Single and paired replacements in an antibody Fv against holo-[acyl-carrier-protein] synthase

The target is holo-[acyl-carrier-protein] synthase from Clostridiales bacterium.

Target sequence: MIIGIGIDLCDAERIRRIPERERFLTRYFTQAERDYIASRGVNGDDSAAACYAAKEAFLKALGTGIGAAGLQEVSVLHAESGAPYLSLTGKALQLCQEKGVQHMHLSITHERGLAAAVVILEA

Starting Fv, with the heavy and light chains each numbered sequentially: VH: EVQLVESGGGLVQPGRSLRLSCTASGFTFSDYAMDWVRQAPGKGLEWVAEIKSKAKNYHTEYAESVKGRFTISRDDSKSIVYLQMNSLRTEDTALYYCTRPDTYLSSFSDDHALDVWGKGTTVTVSS VL: DIQMTQSPSSVSASVGDRVTITCRASQSIEFEPNWYQQKPGKAPKLLIYKGFFLESGVPSRFSGSGSGTDFTLTISSLQPEDFASYFCQQTYNYPKTFGGGTKVEME

Predicted structure:
């Protein structure tokens, strides 16, 4: 049974235009995500946009409203295959457990600087 | 072009009622929450009320100063949001702005910035 | 309610000056505030959302920063069109409270 579906789009140019970019990354991304973004070199802003879209899509799928979970509680990790997946802590993990989420599905695609992410939460 | 046009302001005595309207155009109104923000003469901004989209069951929120006296509502077929103001007080005197929260396709929270503002309609409550 | 305390209430500055406006939340907030510009007789205009992002058409001389309870809006080199009032707004909890405003005026 599908508990929730979320989709989000993030233009990498929005990330590039952030004047306080390093503070933004430290504020919203886990250390693992920041390490991954740094490893991407010139593609780092595209990777940040993809991770941001995925984290936002997850929170949309969870559907919990103001103050319920923060973006640092949702980490976008990568398997050896390169496939992205979600790792949760804090309130994000707790809310998923309360809602009976057993499986989380994440897919990310890129087109012309735009990252799109879809998250499906399944019982 | 995205536009919000408020109407219905005027001069009323304390204790009386007034209904404000805000007509929206240039966007899919039914997808967005809508807010009212007011500004007393020479003063700062005060958030007043919000009504969610149909997808969020038209849930409403109010500032404590107006709770129980003001009612926000909407008519998606006409692209209009309303603010019914009852039991008006002199401290309700302000320029009332209709505003649109910047809503993504599906929102995980209500932390949206107010990206579109009308020009406002003036409400004066005095004897 | 989360109160937003903005300082200073006014600033006198010249074109080219660096201007910093602060906004302090009465409790820690997870979502950084929005910032608005308001010129006399006009509706407010969104400048910065989610603490960091520039609204479309806003020049990069505007920036937002901060976390927890203390947040800043910085204008790195003041331009003639930047003389206005500025407001922060938190949206972490209802009600979505604004700071009291800061008027930036010509010296």
């Amino acid at each position: 049974m599908i508990i929730g579906i979320g989709i989000d789009l993030c233009d990498a140019e929005r990330i590039r235009r952030i004047p306080e970019r390093e503070r933004f990354l430290t504020r919203y991304f886990t250390q693992a995500e920041r390490d991954y973004i740094a490893s991407r070199g010139v593609n780092g802003d595209d990777s940040a946009a993809a991770c941001y879209a995925a984290k936002e899509a997850f929170l949309k799928a969870l559907g919990t409203g103001i103050g319920a979970a923060g973006l640092q509680e949702v980490s976008v990790l990568h398997a050896e295959s390169g496939a992205p997946y979600l790792s949760l802590t804090g309130k994000a993990l707790q809310l998923c457990q309360e809602k009976g989420v057993q499986h989380m599905h994440l897919s990310i695609t890129h087109e012309r600087g735009l990252a799109a992410a879809v998250v499906i939460l399944e019982a | 072009e995205v536009q919000l046009v408020e109407s219905g302001g005027g001069l009323v005595q304390p204790g009386r009622s007034l209904r404000l309207s805000c007509t929206a155009s240039g966007f899919t109104f039914s997808d967005y929450a809508m807010d009212w923000v007011r500004q007393a003469p020479g003063k700062g901004l005060e958030w007043v009320a919000e009504i969610k989209s149909k997808a969020k069951n038209y849930h409403t929120e109010y500032a404590e100063s107006v709770k129980g006296r003001f009612t926000i509502s909407r008519d998606d077929s006409k692209s209009i949001v309303y603010l019914q103001m009852n039991s008006l007080r002199t401290e309700d005197t302000a320029l009332y702005y209709c505003t649109r929260p910047d809503t993504y396709l599906s929102s995980f929270s209500d932390d949206h910035a107010l990206d579109v503002w009308g020009k406002g309609t003036t409400v004066t409550v005095s004897s | 309610d989360i109160q937003m305390t903005q300082s200073p209430s006014s600033v006198s500055a010249s074109v080219g000056d660096r201007v910093t406006i602060t906004c302090r939340a009465s409790q820690s907030i997870e979502f950084e505030p929005n910032w608005y510009q308001q010129k006399p007789g006009k509706a407010p205009k969104l400048l910065i959302y989610k603490g960091f992002f520039l609204e479309s058409g806003v020049p990069s001389r505007f920036s937002g920063s901060g976390s927890g309870t203390d947040f800043t809006l910085t204008i790195s080199s003041l331009q003639p069109e930047d003389f206005a009032s500025y407001f922060c707004q938190q949206t972490y909890n209802y009600p979505k409270t604004f700071g009291g405003g800061t008027k930036v005026e010509m010296e």

All structures and binding changes described here are computational predictions, not experimental observations.

Candidate 1. Light Y92I replaces a CDR-L3 tyrosine that rests against target Gly67. The candidate is predicted to bind more tightly than the starting design and becomes the reference against which later replacements are judged. Light Ile92 lies against target Ile66 instead, and this pairing of aliphatic side chains probably offers a better hydrophobic fit than a ring laid over glycine.

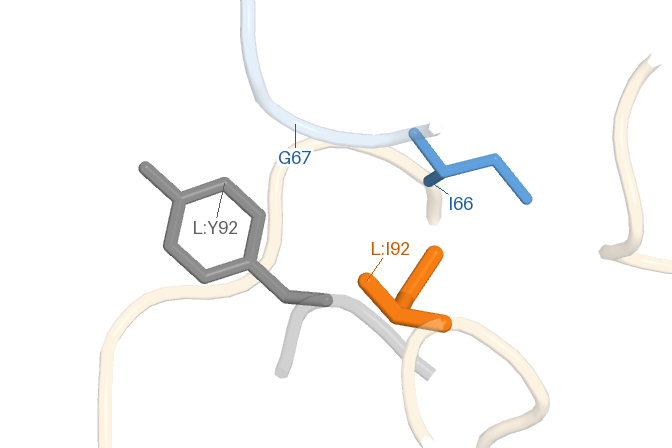
Light Y92I, with the old side chain in gray, the new one in orange, and target Ile66 and Gly67 in blue. Each close-up shows one of several predicted models, with close polar atoms joined by dashes; only those that persist from model to model count as bonds in the text.

Candidate 2. Heavy F108E + light F53V removes two aromatic rings. Heavy Phe108 in CDR-H3 touches target Lys60, while light Phe53 in CDR-L2 nestles among target Arg14, Ile15, Ile18, Phe24 and Tyr52. Predicted binding is far weaker, so the reference stays. The model cannot place this candidate reliably. Valine may be too small for the largely hydrophobic pocket, but this pair alone cannot show which replacement is responsible.

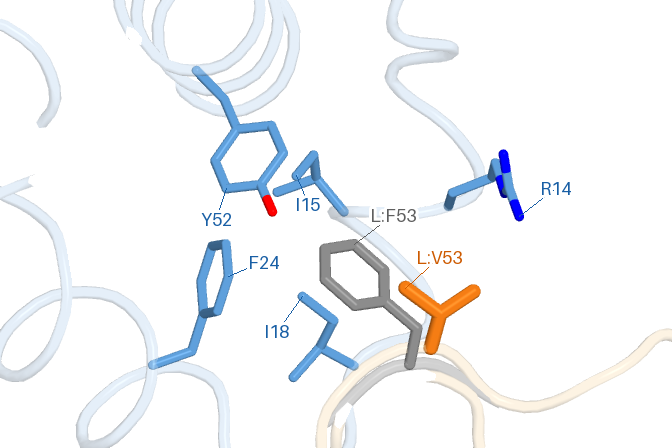
Light F53V, overlaid on the reference pose, with target Arg14, Ile15, Ile18, Phe24 and Tyr52.

Candidate 3. Light F53I changes only the ring in that pocket, next to target Phe24 and Tyr52, to a branched hydrophobic side chain. It ranks far lower and is set aside. No dependable structure of the complex emerges, but the result suggests that hydrophobicity is not enough here: the pocket seems to need the size or flat shape of phenylalanine.

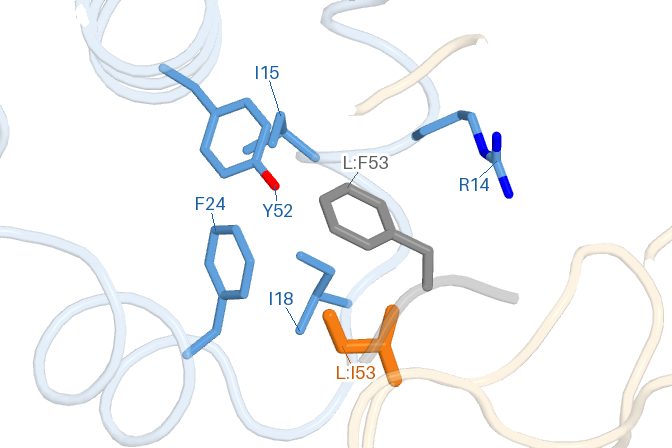
Light F53I among target Arg14, Ile15, Ile18, Phe24 and Tyr52.

Candidate 4. Light I92F puts a ring in place of the CDR-L3 isoleucine that meets target Ile66. The modelled interaction gets weaker, and isoleucine is retained. Light Phe92 finds no lasting partner, and in nearby CDR-L1, light Glu30 loses target Gly70 while light Phe31 loses target Tyr28 and Leu71. With both tyrosine and phenylalanine ranking below isoleucine, the likely difficulty is the bulky ring, with or without a hydroxyl.

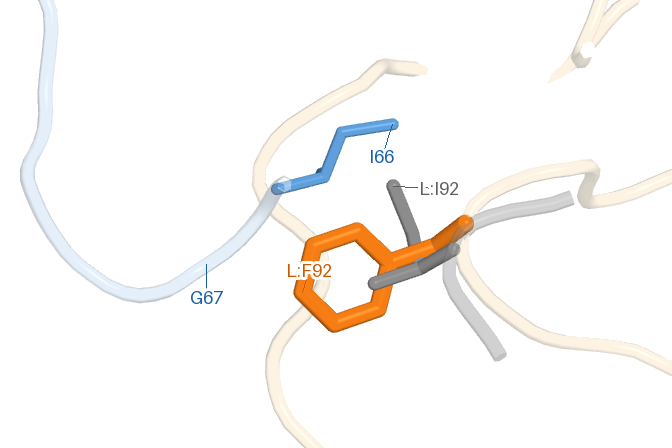
Light I92F beside target Ile66 and Gly67.

Candidate 5. Heavy F108Y adds a hydroxyl to the CDR-H3 ring that leans on target Lys60. Predicted binding is about the same, and the reference keeps phenylalanine. Heavy Tyr108 only grazes that lysine, so the hydroxyl appears to bring no useful interaction.

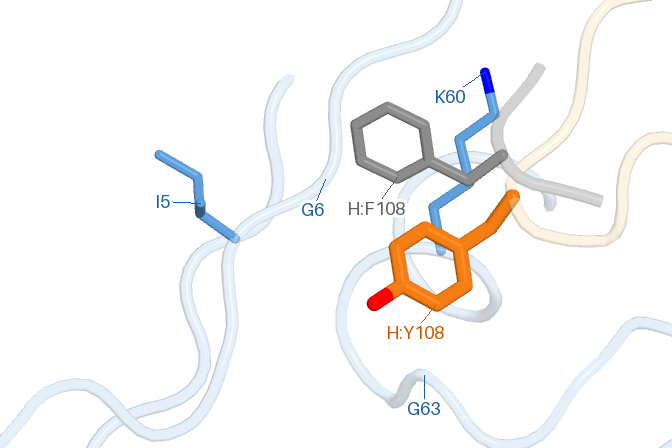
Heavy F108Y with target Ile5, Gly6, Lys60 and Gly63.

Candidate 6. Light L54D + light I92L alters CDR-L2 and CDR-L3 together. Light Leu54 lies against target Arg17 and Pro19 and shares a backbone hydrogen bond with that arginine, while light Ile92 contacts target Ile66. The pair is far inferior by the score and is dropped. Its binding geometry is too uncertain to read. A charge beside the nonpolar proline could be costly, as could the different branching of leucine, and the two effects cannot be separated.

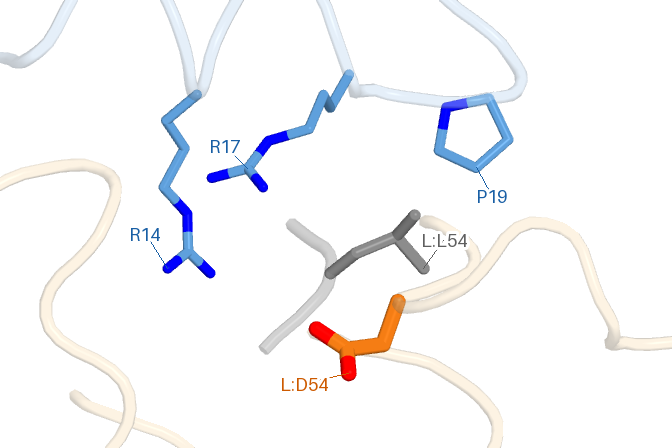
Light L54D near target Arg14, Arg17 and Pro19.

Candidate 7. Light F53Q substitutes a flexible amide for the CDR-L2 ring surrounded by target Arg14, Ile15, Ile18, Phe24 and Tyr52. This candidate is predicted to bind much more weakly, leaving the reference in place. The model settles on no trustworthy arrangement. Glutamine, like isoleucine and valine, lacks the broad aromatic face that probably holds this loop against the target.

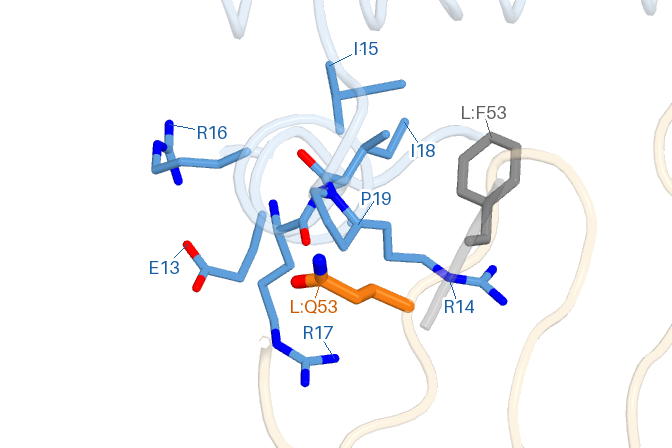
Light F53Q, overlaid on the reference pose, with target residues Glu13 through Pro19.

Candidate 8. Light F31I replaces a CDR-L1 ring that touches target Tyr28, Ile66 and Leu71. The modelled interaction gets stronger, and the replacement joins light Y92I in the reference. In this structure light Ile31 contacts only target Ile66, while heavy Asp111 loses that same residue and light Glu30 loses target Gly70. These contacts do not explain the gain, although a smaller side chain may settle into the patch with less strain.

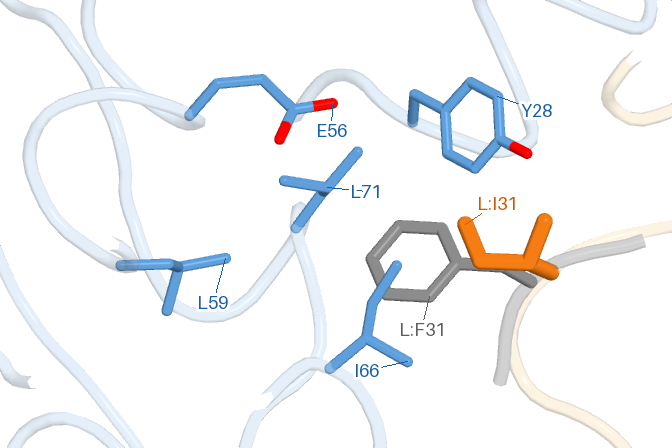
Light F31I with target Tyr28, Glu56, Leu59, Ile66 and Leu71.

Candidate 9. Heavy S107G removes the side chain of a CDR-H3 serine that has a backbone hydrogen bond to target Lys60. It ranks about level with the reference and is not carried forward. Heavy Gly107 keeps only a faint contact with the lysine, which suggests that the hydrogen bond contributes little.

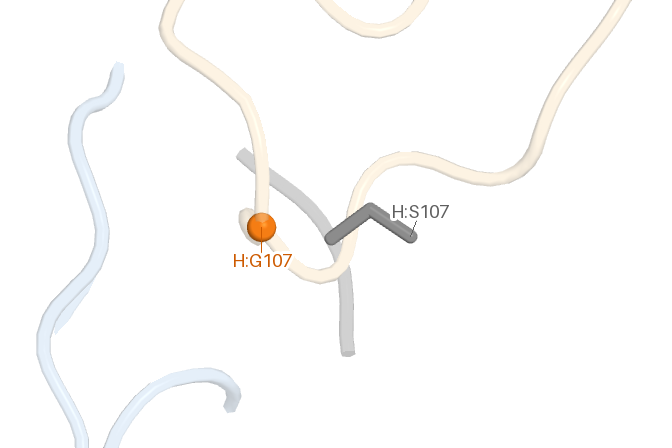
Heavy S107G, with the reference binder overlaid on the candidate's pose.

Candidate 10. Light E55D shortens an acidic CDR-L2 residue that just brushes target Arg17. Predicted binding hardly changes, so glutamate stays. Light Asp55 makes the same marginal contact, and light Ile92 picks up target Gly67. Side-chain length probably matters little for an acid so loosely engaged.

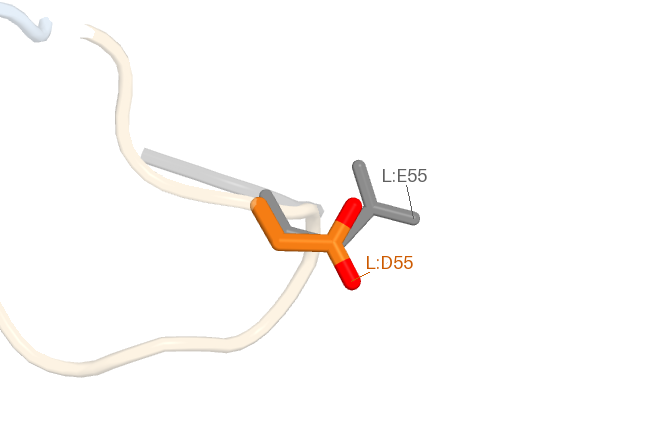
Light E55D in close-up.

Candidate 11. Heavy L105S + light T91S changes residues in CDR-H3 and CDR-L3, neither of which has a stable contact with the target. The candidate is superior by the score, and both replacements enter the reference. Heavy Ser105 scarcely reaches target Lys60, and light Ser91 still has no lasting target partner. Elsewhere, light Ile29 gains a backbone hydrogen bond to target Arg27, light Glu30 meets target Ala69, and light Glu32 forms a salt bridge with target Arg23. Hydrogen bonds from light Glu32 to target Tyr28 and from light Ser65 to target Arg23 are lost. The smaller side chains may act indirectly, by letting CDR-L1 seat differently, but neither can be credited alone.

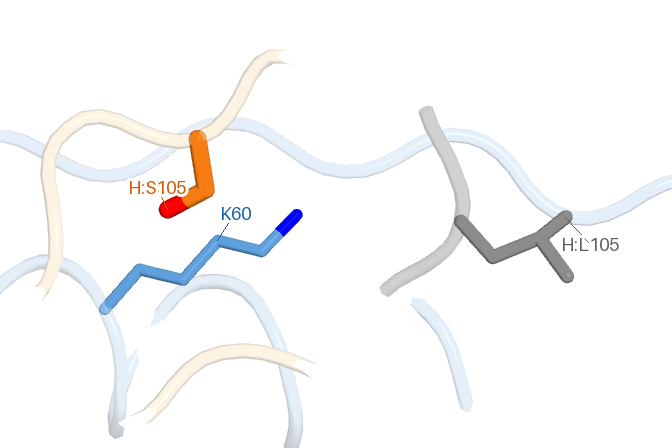
Heavy L105S near target Lys60, with the earlier binder overlaid on the candidate's pose.

Candidate 12. Light F52M + light L54V makes two changes in CDR-L2. Light Phe52 sits among target Ile18, Arg23, Phe24, Arg27 and Tyr28, and light Leu54 covers target Pro19. The modelled interaction gets much weaker, and neither replacement is kept. Light Met52 loses target Ile18, and light Val54 trades the proline contact for a backbone hydrogen bond to target Arg17. Light Glu32 also loses its backbone hydrogen bond to target Tyr28, and light Lys50 comes close to the similarly charged target Arg14. Looser packing and charge repulsion are plausible causes, with the share of each replacement unknown.

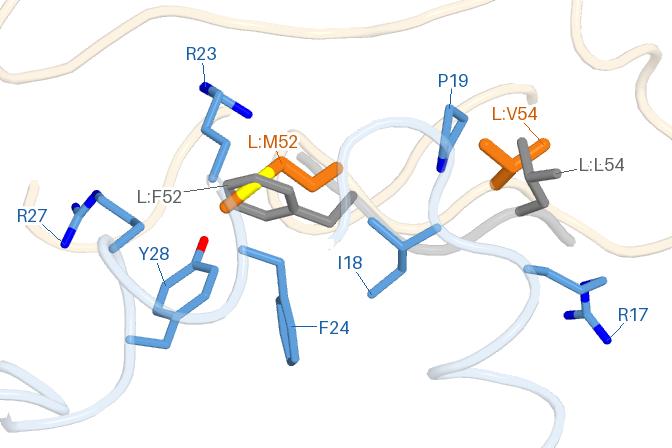
Light F52M + light L54V with target Arg17, Ile18, Pro19, Arg23, Phe24, Arg27 and Tyr28.

Candidate 13. Heavy D110E + light L54W lengthens a CDR-H3 acid that skims target Ile66 and enlarges the CDR-L2 residue on target Pro19. The pair ranks far below the reference and is discarded. Heavy Glu110 holds no stable contact, and light Trp54 still meets the proline. Although light Ile92 gains target Ile66, light Glu32 no longer lies against target Arg27, and light Lys50 loses both its salt bridge to target Glu56 and its backbone hydrogen bond to target Tyr28. The large indole may push CDR-L2 out of position, though the heavy chain replacement could also contribute.

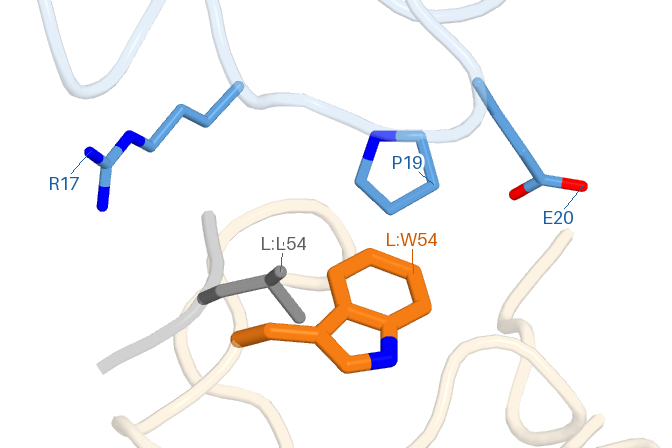
Light L54W beside target Arg17, Pro19 and Glu20.

Candidate 14. Heavy D111I puts a hydrophobic side chain in place of a CDR-H3 aspartate in glancing contact with target Ile66. By the score it is roughly equivalent, and the reference is unchanged. Heavy Ile111 does not engage the target steadily. Heavy Phe108 gains target Leu59, light Ile92 gains target Ile66 and light Glu32 hydrogen-bonds to target Tyr28, while light Ile29, Glu30 and Ile31 lose contacts with target Arg27, Ala69 and Ile66, respectively. These shifts may cancel out.

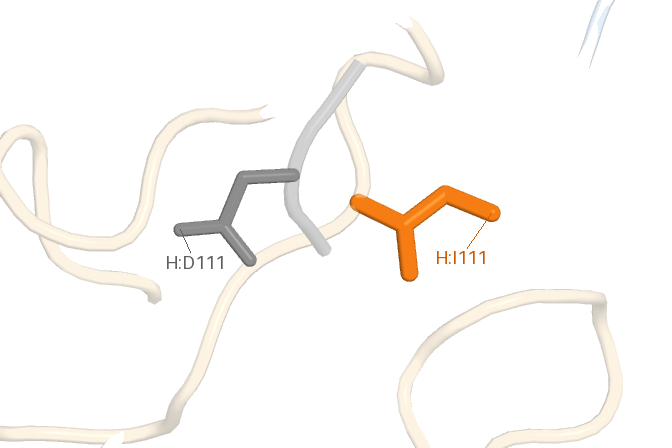
Heavy D111I in close-up.

Candidate 15. Heavy S105E introduces a negative charge where a CDR-H3 serine lightly touches target Lys60. Predicted binding is essentially unchanged, so serine remains. Heavy Glu105 only brushes the lysine without forming a salt bridge, and light Glu30 comes near another acid, target Glu73. An opposite charge in the neighborhood evidently need not produce a useful ion pair.

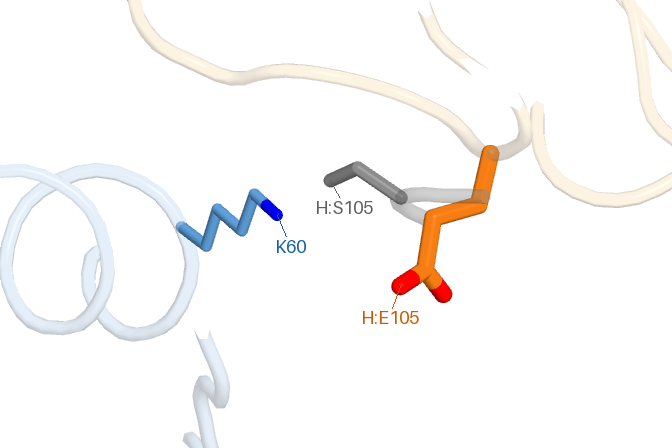
Heavy S105E near target Lys60.

The best design overall is candidate 11, which carries heavy L105S + light F31I + light T91S + light Y92I. It is predicted to bind far more tightly than the starting design, and its interface is modelled with confidence.

Final sequence: VH: EVQLVESGGGLVQPGRSLRLSCTASGFTFSDYAMDWVRQAPGKGLEWVAEIKSKAKNYHTEYAESVKGRFTISRDDSKSIVYLQMNSLRTEDTALYYCTRPDTYSSSFSDDHALDVWGKGTTVTVSS VL: DIQMTQSPSSVSASVGDRVTITCRASQSIEIEPNWYQQKPGKAPKLLIYKGFFLESGVPSRFSGSGSGTDFTLTISSLQPEDFASYFCQQSINYPKTFGGGTKVEME

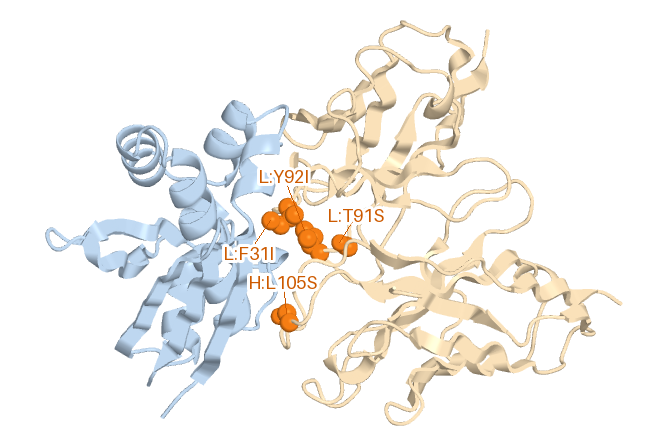
The final complex, with the target in pale blue, the binder in pale orange and the side chains that differ from the start as orange spheres.

The predictions favor a binder that grips this target mainly through the light chain. The clearest preference is for phenylalanine at light 53, in the pocket formed by target Arg14, Ile15, Ile18, Phe24 and Tyr52. Light Phe52 beside it and light Leu54 on target Pro19 also look worth keeping, though that evidence comes only from paired replacements. Complementary charges border this hydrophobic core in the model, with light Lys50 pairing with target Glu56, and light Glu32 with target Arg23 and Arg27.

Around target Ile66, the predictions favor isoleucine over the aromatic residues tried at light 31 and 92, and in the final model light Ile31 reaches target Tyr28 and Leu71 as well. Serines at heavy 105 and light 91 are favored as a pair, whereas the single replacements in CDR-H3 and at light 55 make little predicted difference. The changes to avoid are removing the ring at light 53, returning rings to light 31 or 92 and, more tentatively, disturbing light Phe52 or giving light 54 a charge or a different size.